Mutating a nanobody against a Bradyrhizobium immunity protein

The target was the self-protective colicin-like immunity protein from Bradyrhizobium, possibly a single domain of it.

Target sequence: MNSLHTWLSQQHHGLHTFREFQQRLHDACKDEPDQQGLCRLLNAVVDNYVDTFDEEPLPVAVADHAYQRLLDLVADIDFDASAEQRLATINRVAASDLLH

Starting nanobody, numbered sequentially rather than by an antibody scheme: EVQLLESGGGLVQPGGSLRLSCAASGFTVSDFFMSWVRQAPGKGPEWVSGIYPISGTTYYADSVKGRFTISRDNSKNTLYLQMNSLRAEDTAVYYCARLGSGLSGSRGNYRGQGTLVTVSS

Predicted starting complex, target first:
Amino acid sequence: MNSLHTWLSQQHHGLHTFREFQQRLHDACKDEPDQQGLCRLLNAVVDNYVDTFDEEPLPVAVADHAYQRLLDLVADIDFDASAEQRLATINRVAASDLLH
Amino acid sequence: EVQLLESGGGLVQPGGSLRLSCAASGFTVSDFFMSWVRQAPGKGPEWVSGIYPISGTTYYADSVKGRFTISRDNSKNTLYLQMNSLRAEDTAVYYCARLGSGLSGSRGNYRGQGTLVTVSS
Repeated sequence: MNSLHTWLSQQHHGLHTFREFQQRLHDACKDEPDQQGLCRLLNAVVDNYVDTFDEEPLPVAVADHAYQRLLDLVADIDFDASAEQRLATINRVAASDLLH
Repeated sequence: EVQLLESGGGLVQPGGSLRLSCAASGFTVSDFFMSWVRQAPGKGPEWVSGIYPISGTTYYADSVKGRFTISRDNSKNTLYLQMNSLRAEDTAVYYCARLGSGLSGSRGNYRGQGTLVTVSS
């Protein structure tokens, strides 16, 4: 997760960055059997945003906000955290929307 | 059933003002990112303004900033666009849009039928 956060922090805020994030998230999570719920939820949050703008105008201000939201979500993910903290993270991700 | 009904369009002279309304039903406007999108004849859709759910933080396209104001009235479940200092290039069909949703199954974009704004002398 730290390398994924670092990569994301260096990207342009266009829709293609979010698509590439989904691929890199898949790669970061494929060897993490205890994190699959979180990984799928986070992917679904990003997938919803990507689908929203696949055929819609994407204003720069909206893209900038969504990018910062995703960056903040990823920054708070710790695969080595306690079970209590990981559950709290799952619930926070499940409640997230990149257009909020 | 999600429905959006725009109104308030019409013919106006350059420099004039109009207020567009979007009556929403089937959902609560403050729960969603709401926007105005316009489409001029022969052009693709252009995002005009948006208002974030809950907080109500507003954003504007550079072309309308300082002239247009998006707002909502949660008691009437209605979105507004106040358009001042209108120009000929503002001539378009204006659509109210509810964009994107979280994981709760409220996915999909919705637009109303649009309301025509014509700015001509």

Every structure and outcome here came from computational prediction, with nothing measured in an assay.

The first trial made Ser101Arg in the binder's CDR3 loop. The starting design had no reliable placement on the target, so the serine's partners were unknown. The prediction was that, if tested, Ser101Arg would come out behind its parent, the best design so far. The variant could not be placed reliably either, and it was dropped.

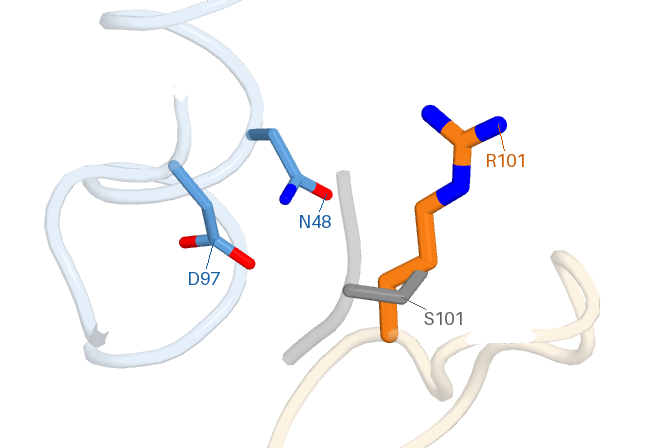
Ser101Arg, with the old side chain in gray, the new one in orange, and target Asn48 and Asp97 in blue. Each close-up shows one of several predicted models, with close polar atoms joined by dashes; the text goes by what most predictions agree on, which may be fewer bonds.

Next, Tyr52Phe removed a hydroxyl from a CDR2 ring whose contacts were also unknown. The binder with Tyr52Phe was expected to bind about as avidly as the parent. Its position stayed uncertain, and the parent was retained.

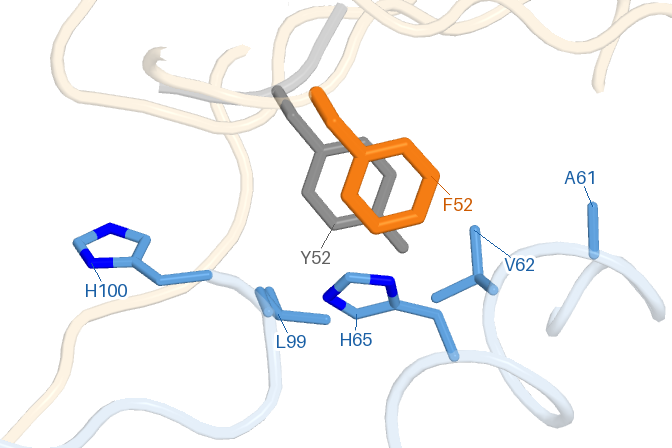
Tyr52Phe with target Val62, His65, Leu99 and His100.

Asn109Tyr exchanged a small CDR3 amide, with no established partner, for an aromatic ring. Introduced into this binder, it was a predicted setback. No dependable structure emerged to explain why.

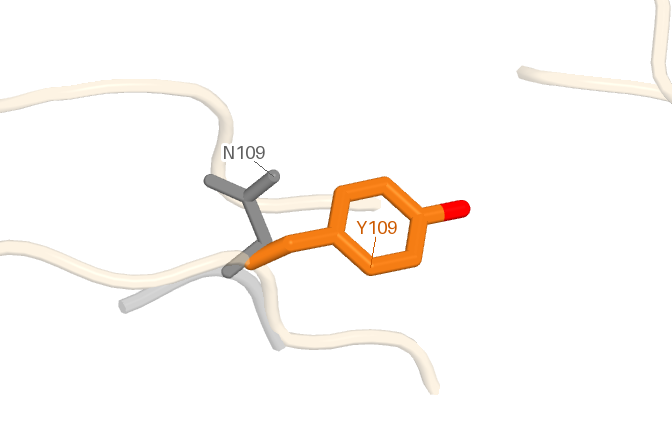
Asn109Tyr, with the old binder laid onto the new pose and no target residue near enough to draw.

Arg107Ser took a long, positively charged side chain out of CDR3, again with no known contacts. In a test, this variant would be expected to trail the parent. Its placement was too doubtful to blame the missing charge.

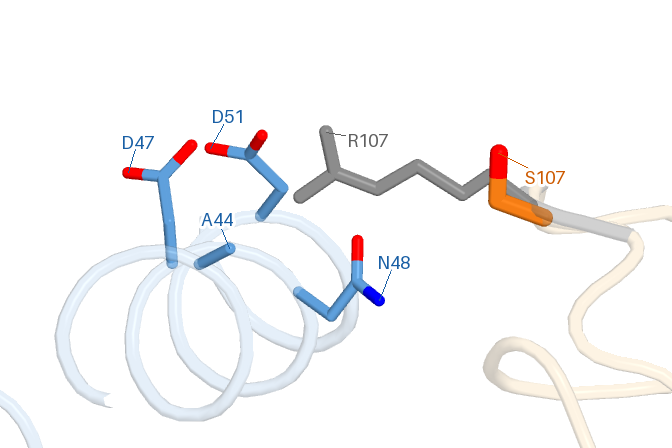
Arg107Ser with target Ala44, Asp47, Asn48 and Asp51.

Ser101Gly returned to the unplaced CDR3 serine and removed its side chain. The resulting binder was predicted to bind less avidly than the parent. Glycine makes loops more flexible, but the uncertain complex offered no structural reason.

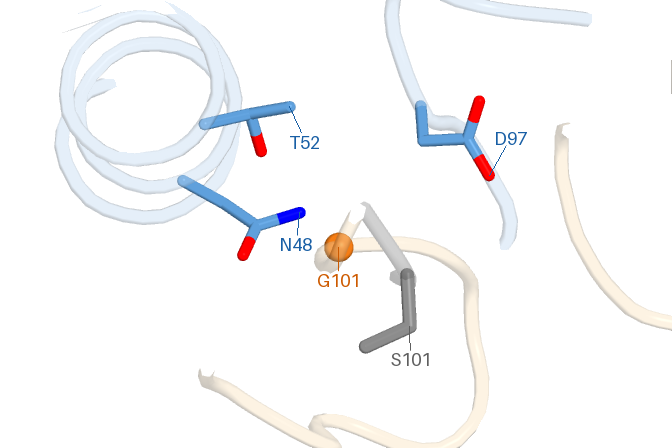
Ser101Gly with target Asn48, Thr52 and Asp97.

Leu99Phe enlarged a hydrophobic residue at the start of the binder's CDR3, whose neighbors on the target were unresolved. It was computed to hinder binding. The complex remained ill defined, and the starting sequence was still the parent.

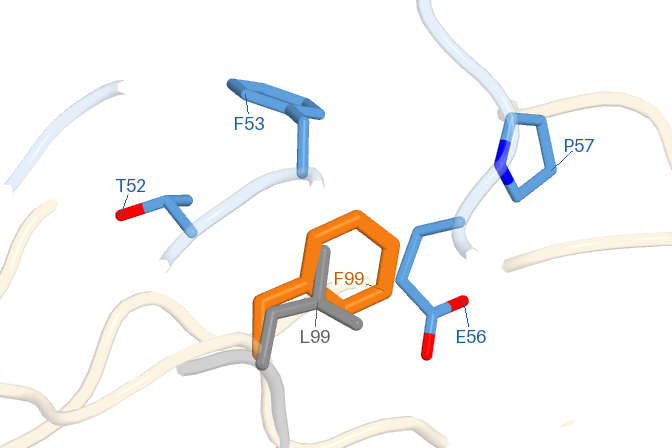
Leu99Phe with target Thr52, Phe53, Glu56 and Pro57, the old binder laid onto the new pose.

Ser101Lys put a flexible, positively charged side chain in place of the CDR3 serine, whose partners were still unknown. If tested, it was expected to fall behind the parent. With no trustworthy placement, the cause stayed open.

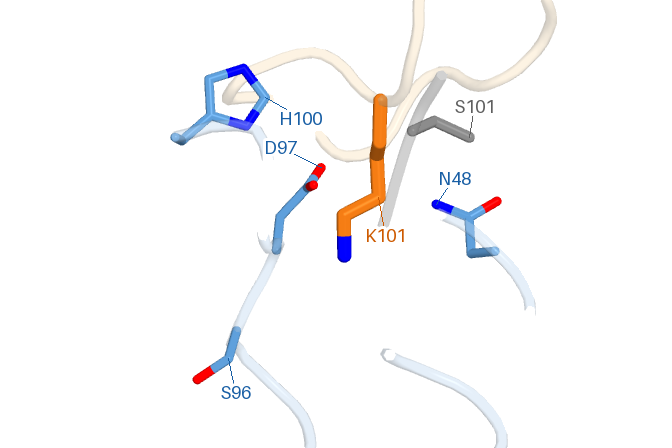
Ser101Lys with target Asn48, Ser96, Asp97 and His100.

Phe33Leu replaced a CDR1 ring of unknown contacts with a smaller, branched side chain. This binder was predicted to bind the target more avidly than the parent. The nanobody now took up a credible position, with its Leu33 resting against target Val62 and Leu99. Leucine plausibly fitted this hydrophobic patch better than a bulky, rigid ring. The variant became the parent.

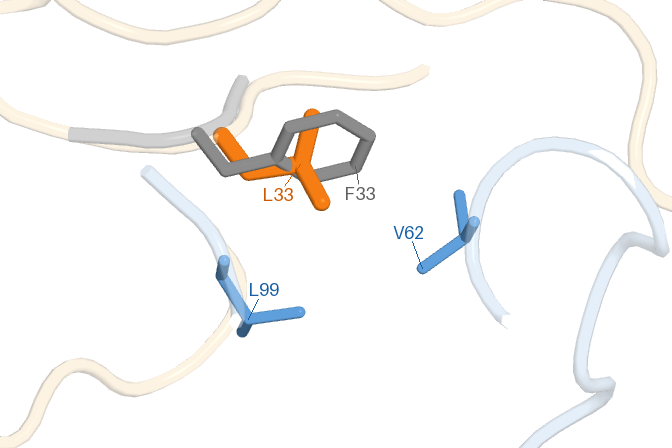
Phe33Leu with target Val62 and Leu99.

Tyr52Phe was then tried in the Leu33 background, where the CDR2 tyrosine lay against target His65, Leu99 and His100. Here it was a large predicted improvement for binding. The phenylalanine kept the contact with target His65 and traded the other two for Val62, which binder Leu33 also touched. Elsewhere, the backbone of binder Asp31 gained a hydrogen bond to target His100, while binder Leu103 left target Ala95.

A hydroxyl is costly to bury without a partner, so removing it may have let the ring settle against the target helix. The same mutation had been neutral in the starting design, which suggested that its benefit depended on Leu33. The double mutant became the parent.

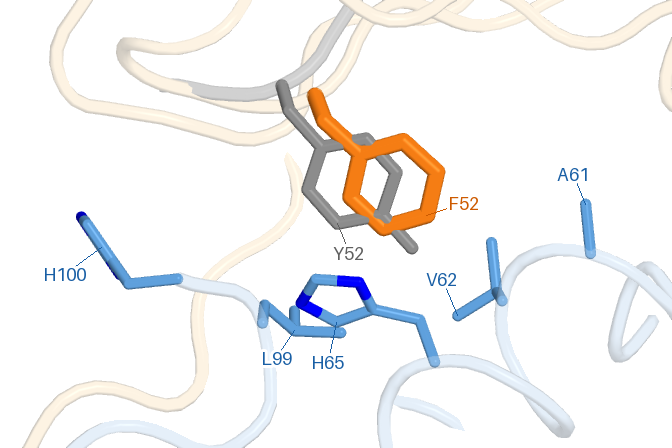
Tyr52Phe with target Ala61, Val62, His65, Leu99 and His100.

Gly100Thr added a branched, polar side chain at a CDR3 position that only grazed target Thr52. In a test, it would be expected to finish far behind the parent. Yet the threonine formed a hydrogen bond to target Asp97. Binder Trp47, in the framework, also gained contact with target Phe53 and a hydrogen bond to the backbone of target Pro57, and the backbone of binder Ser101 bonded to target Asn48. These gains did not explain the result. The loop may have needed glycine's small size or backbone freedom.

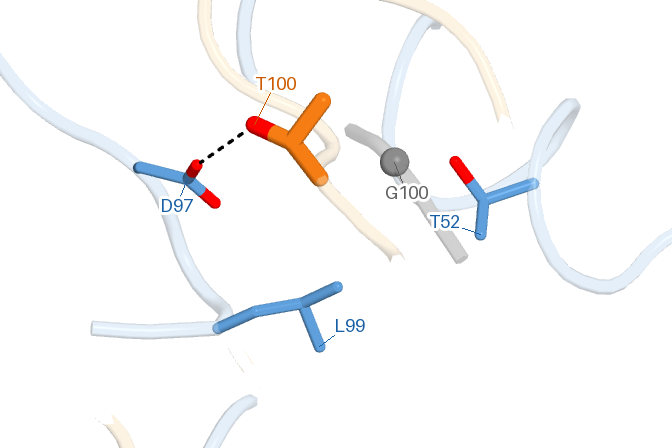
Gly100Thr with target Thr52, Asp97 and Leu99.

Gly102Pro changed another CDR3 glycine, this one in light contact with target Asn48 and Asp97. The variant was predicted to bind far less avidly than the parent, and it could no longer be placed with confidence. Proline restricts the backbone and lacks an amide hydrogen, either of which could have upset the loop's shape.

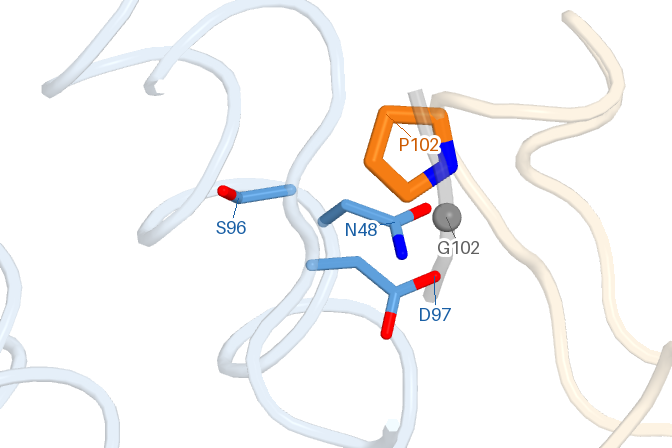
Gly102Pro with target Asn48, Ser96 and Asp97.

Phe52Leu swapped the CDR2 ring that lay on target Val62 and His65 for an aliphatic side chain. It was a major setback for modelled binding. The leucine reached only target His65, binder Leu33 lost touch with target Val62, and the hydrogen bond from binder Asp31 to target His100 disappeared. Being hydrophobic was apparently not enough here. The ring's broad, flat face probably helped to seat CDR1 as well.

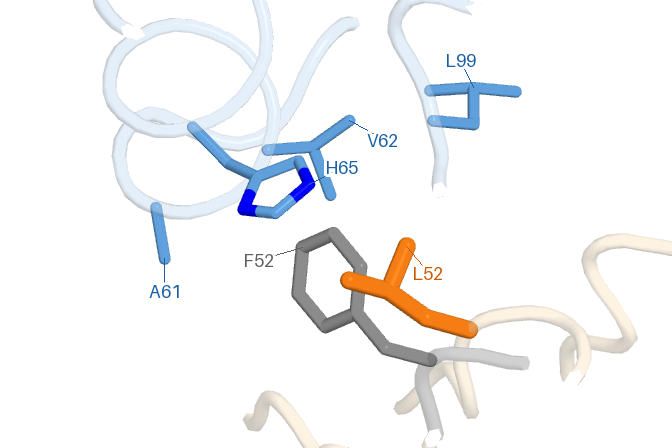
Phe52Leu with target Ala61, Val62, His65 and Leu99.

Ile54Gln put a polar amide at a CDR2 position that just brushed target His100. If tested, it was expected to come out far behind the parent. The glutamine made the same faint contact, so the interface gave no clear explanation. Isoleucine may have mattered for the shape of its own loop.

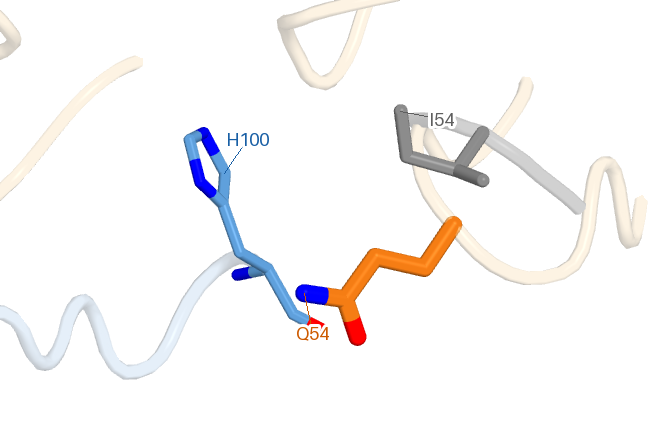
Ile54Gln with target His100, the old binder laid onto the new pose.

Leu33Gly removed the CDR1 side chain that sat against target Val62 and Leu99. The resulting binder was expected to bind much less avidly than the parent, and its position became uncertain. Taken with the original phenylalanine, this pointed to a size preference: a ring seemed too bulky, while glycine probably left the patch uncovered.

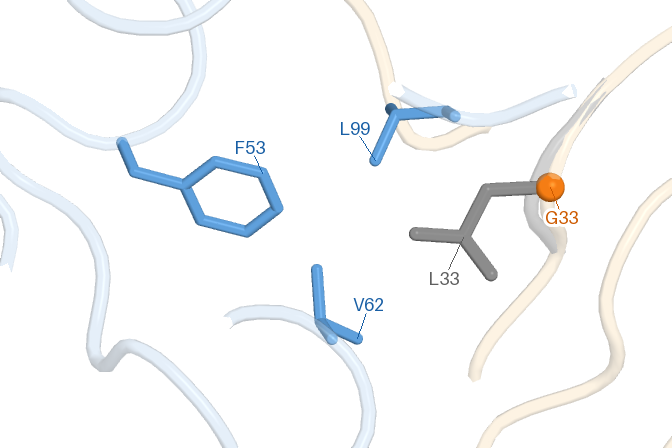
Leu33Gly with target Phe53, Val62 and Leu99, the variant laid onto the earlier design's pose.

Phe52Thr placed a small, polar residue where the binder's ring met target Val62 and His65. The mutation was computed to be a severe setback, and no reliable complex remained. Threonine presumably offered too little nonpolar surface to span those residues. With Leu33 present, phenylalanine had now outranked tyrosine, leucine and threonine, consistent with a site that suited a ring without a polar tip.

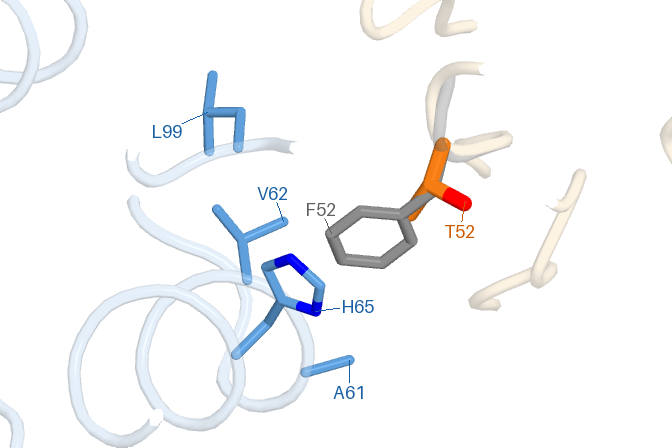
Phe52Thr with target Ala61, Val62, His65 and Leu99, the variant laid onto the earlier design's pose.

Pro53Met exchanged a CDR2 proline, which leaned on target His100, for a long, flexible side chain. In a test, it would be expected to trail the parent. The methionine kept that contact, the backbones of binder Ser101 and Gly102 gained hydrogen bonds to the same histidine, and binder Asn109 met target Thr52. Binder Asp31, however, lost its bond to the histidine. This mixed picture did not settle the cause, though proline's rigidity may have helped to position the neighboring Phe52.

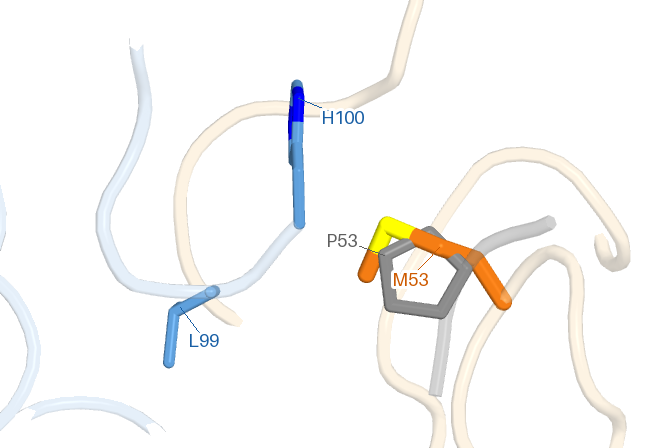
Pro53Met with target Leu99 and His100.

Ser101Arg was next made in the parent carrying Leu33 and Phe52, where the CDR3 serine touched target Asn48 and hydrogen bonded to target Asp97. This binder was predicted to bind more avidly than the parent. In place of the serine's contacts, Arg101 made a backbone hydrogen bond to target His100. Binder Asp31 gave up its own bond to that histidine, and the salt bridge between binder Arg107 and target Asp51 was lost.

Because the new bond came from the backbone, the gain may have reflected a repositioned loop more than arginine's charge. The same mutation had ranked below the starting design, so its value depended on the rest of the binder. The triple mutant became the parent.

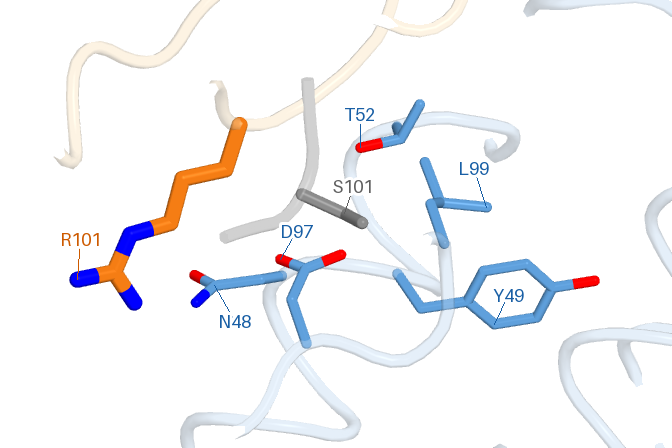
Ser101Arg with target Asn48, Tyr49, Thr52, Asp97 and Leu99.

Leu99His introduced a polar ring where the binder's CDR3 leucine lay against target Phe53 and Glu56. It was a large predicted setback for binding. The histidine still touched target Phe53 but no longer reached Glu56. Phenylalanine had also fared worse here, albeit in the poorly placed starting design, so leucine's branched, nonpolar shape seemed to suit this spot better than either ring.

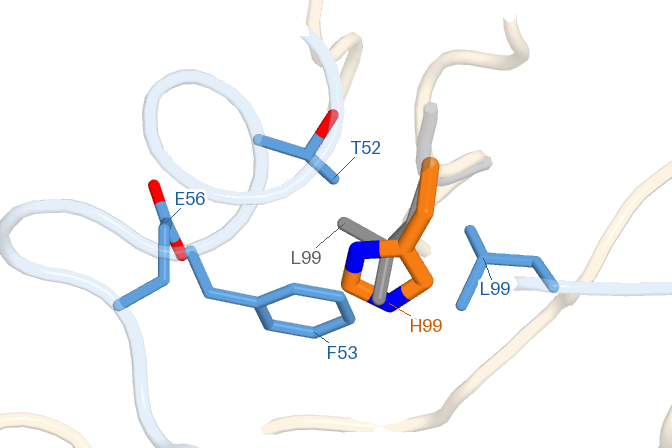
Leu99His in the binder, with target Thr52, Phe53, Glu56 and Leu99.

The best design overall carried Phe33Leu, Tyr52Phe and Ser101Arg. It was predicted to bind far better than the starting nanobody, with a confidently modelled interface.

Final sequence: EVQLLESGGGLVQPGGSLRLSCAASGFTVSDFLMSWVRQAPGKGPEWVSGIFPISGTTYYADSVKGRFTISRDNSKNTLYLQMNSLRAEDTAVYYCARLGRGLSGSRGNYRGQGTLVTVSS

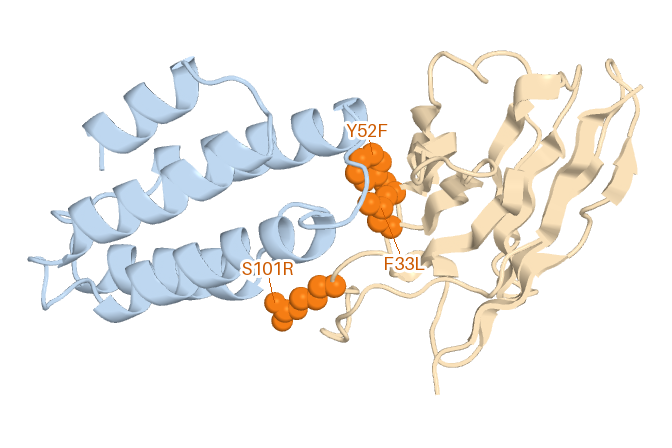
The whole final complex, with the target in pale blue, the binder in pale orange and the side chains that differ from the start as orange spheres.

For this target, the predictions favored closely fitted hydrophobic side chains. Binder position 33 did best with a medium-sized aliphatic residue against target Val62 and Leu99, position 52 with a plain aromatic ring against target Val62 and His65, and position 99 with leucine against target Phe53 and Glu56. Binder Pro45, Trp47 and Tyr59 together covered target Pro57, Pro59, Ala61 and Val62, although no trial varied them.

CDR3 supplied the polar contacts. Arginine was favored at binder position 101 only once Leu33 and Phe52 were present, and its backbone bonded to target His100, which binder Leu103 also touched. Binder Arg107 hydrogen bonded to target Asn48, and binder Asn109 to the backbone of target Thr52.

The predictions argued against shrinking the binder's Leu33 or Phe52, putting polar groups at its positions 52, 54 or 99, and replacing Pro53, Gly100 or Gly102, which probably shaped its loops. They favored keeping that fit even over mutations that added hydrogen bonds.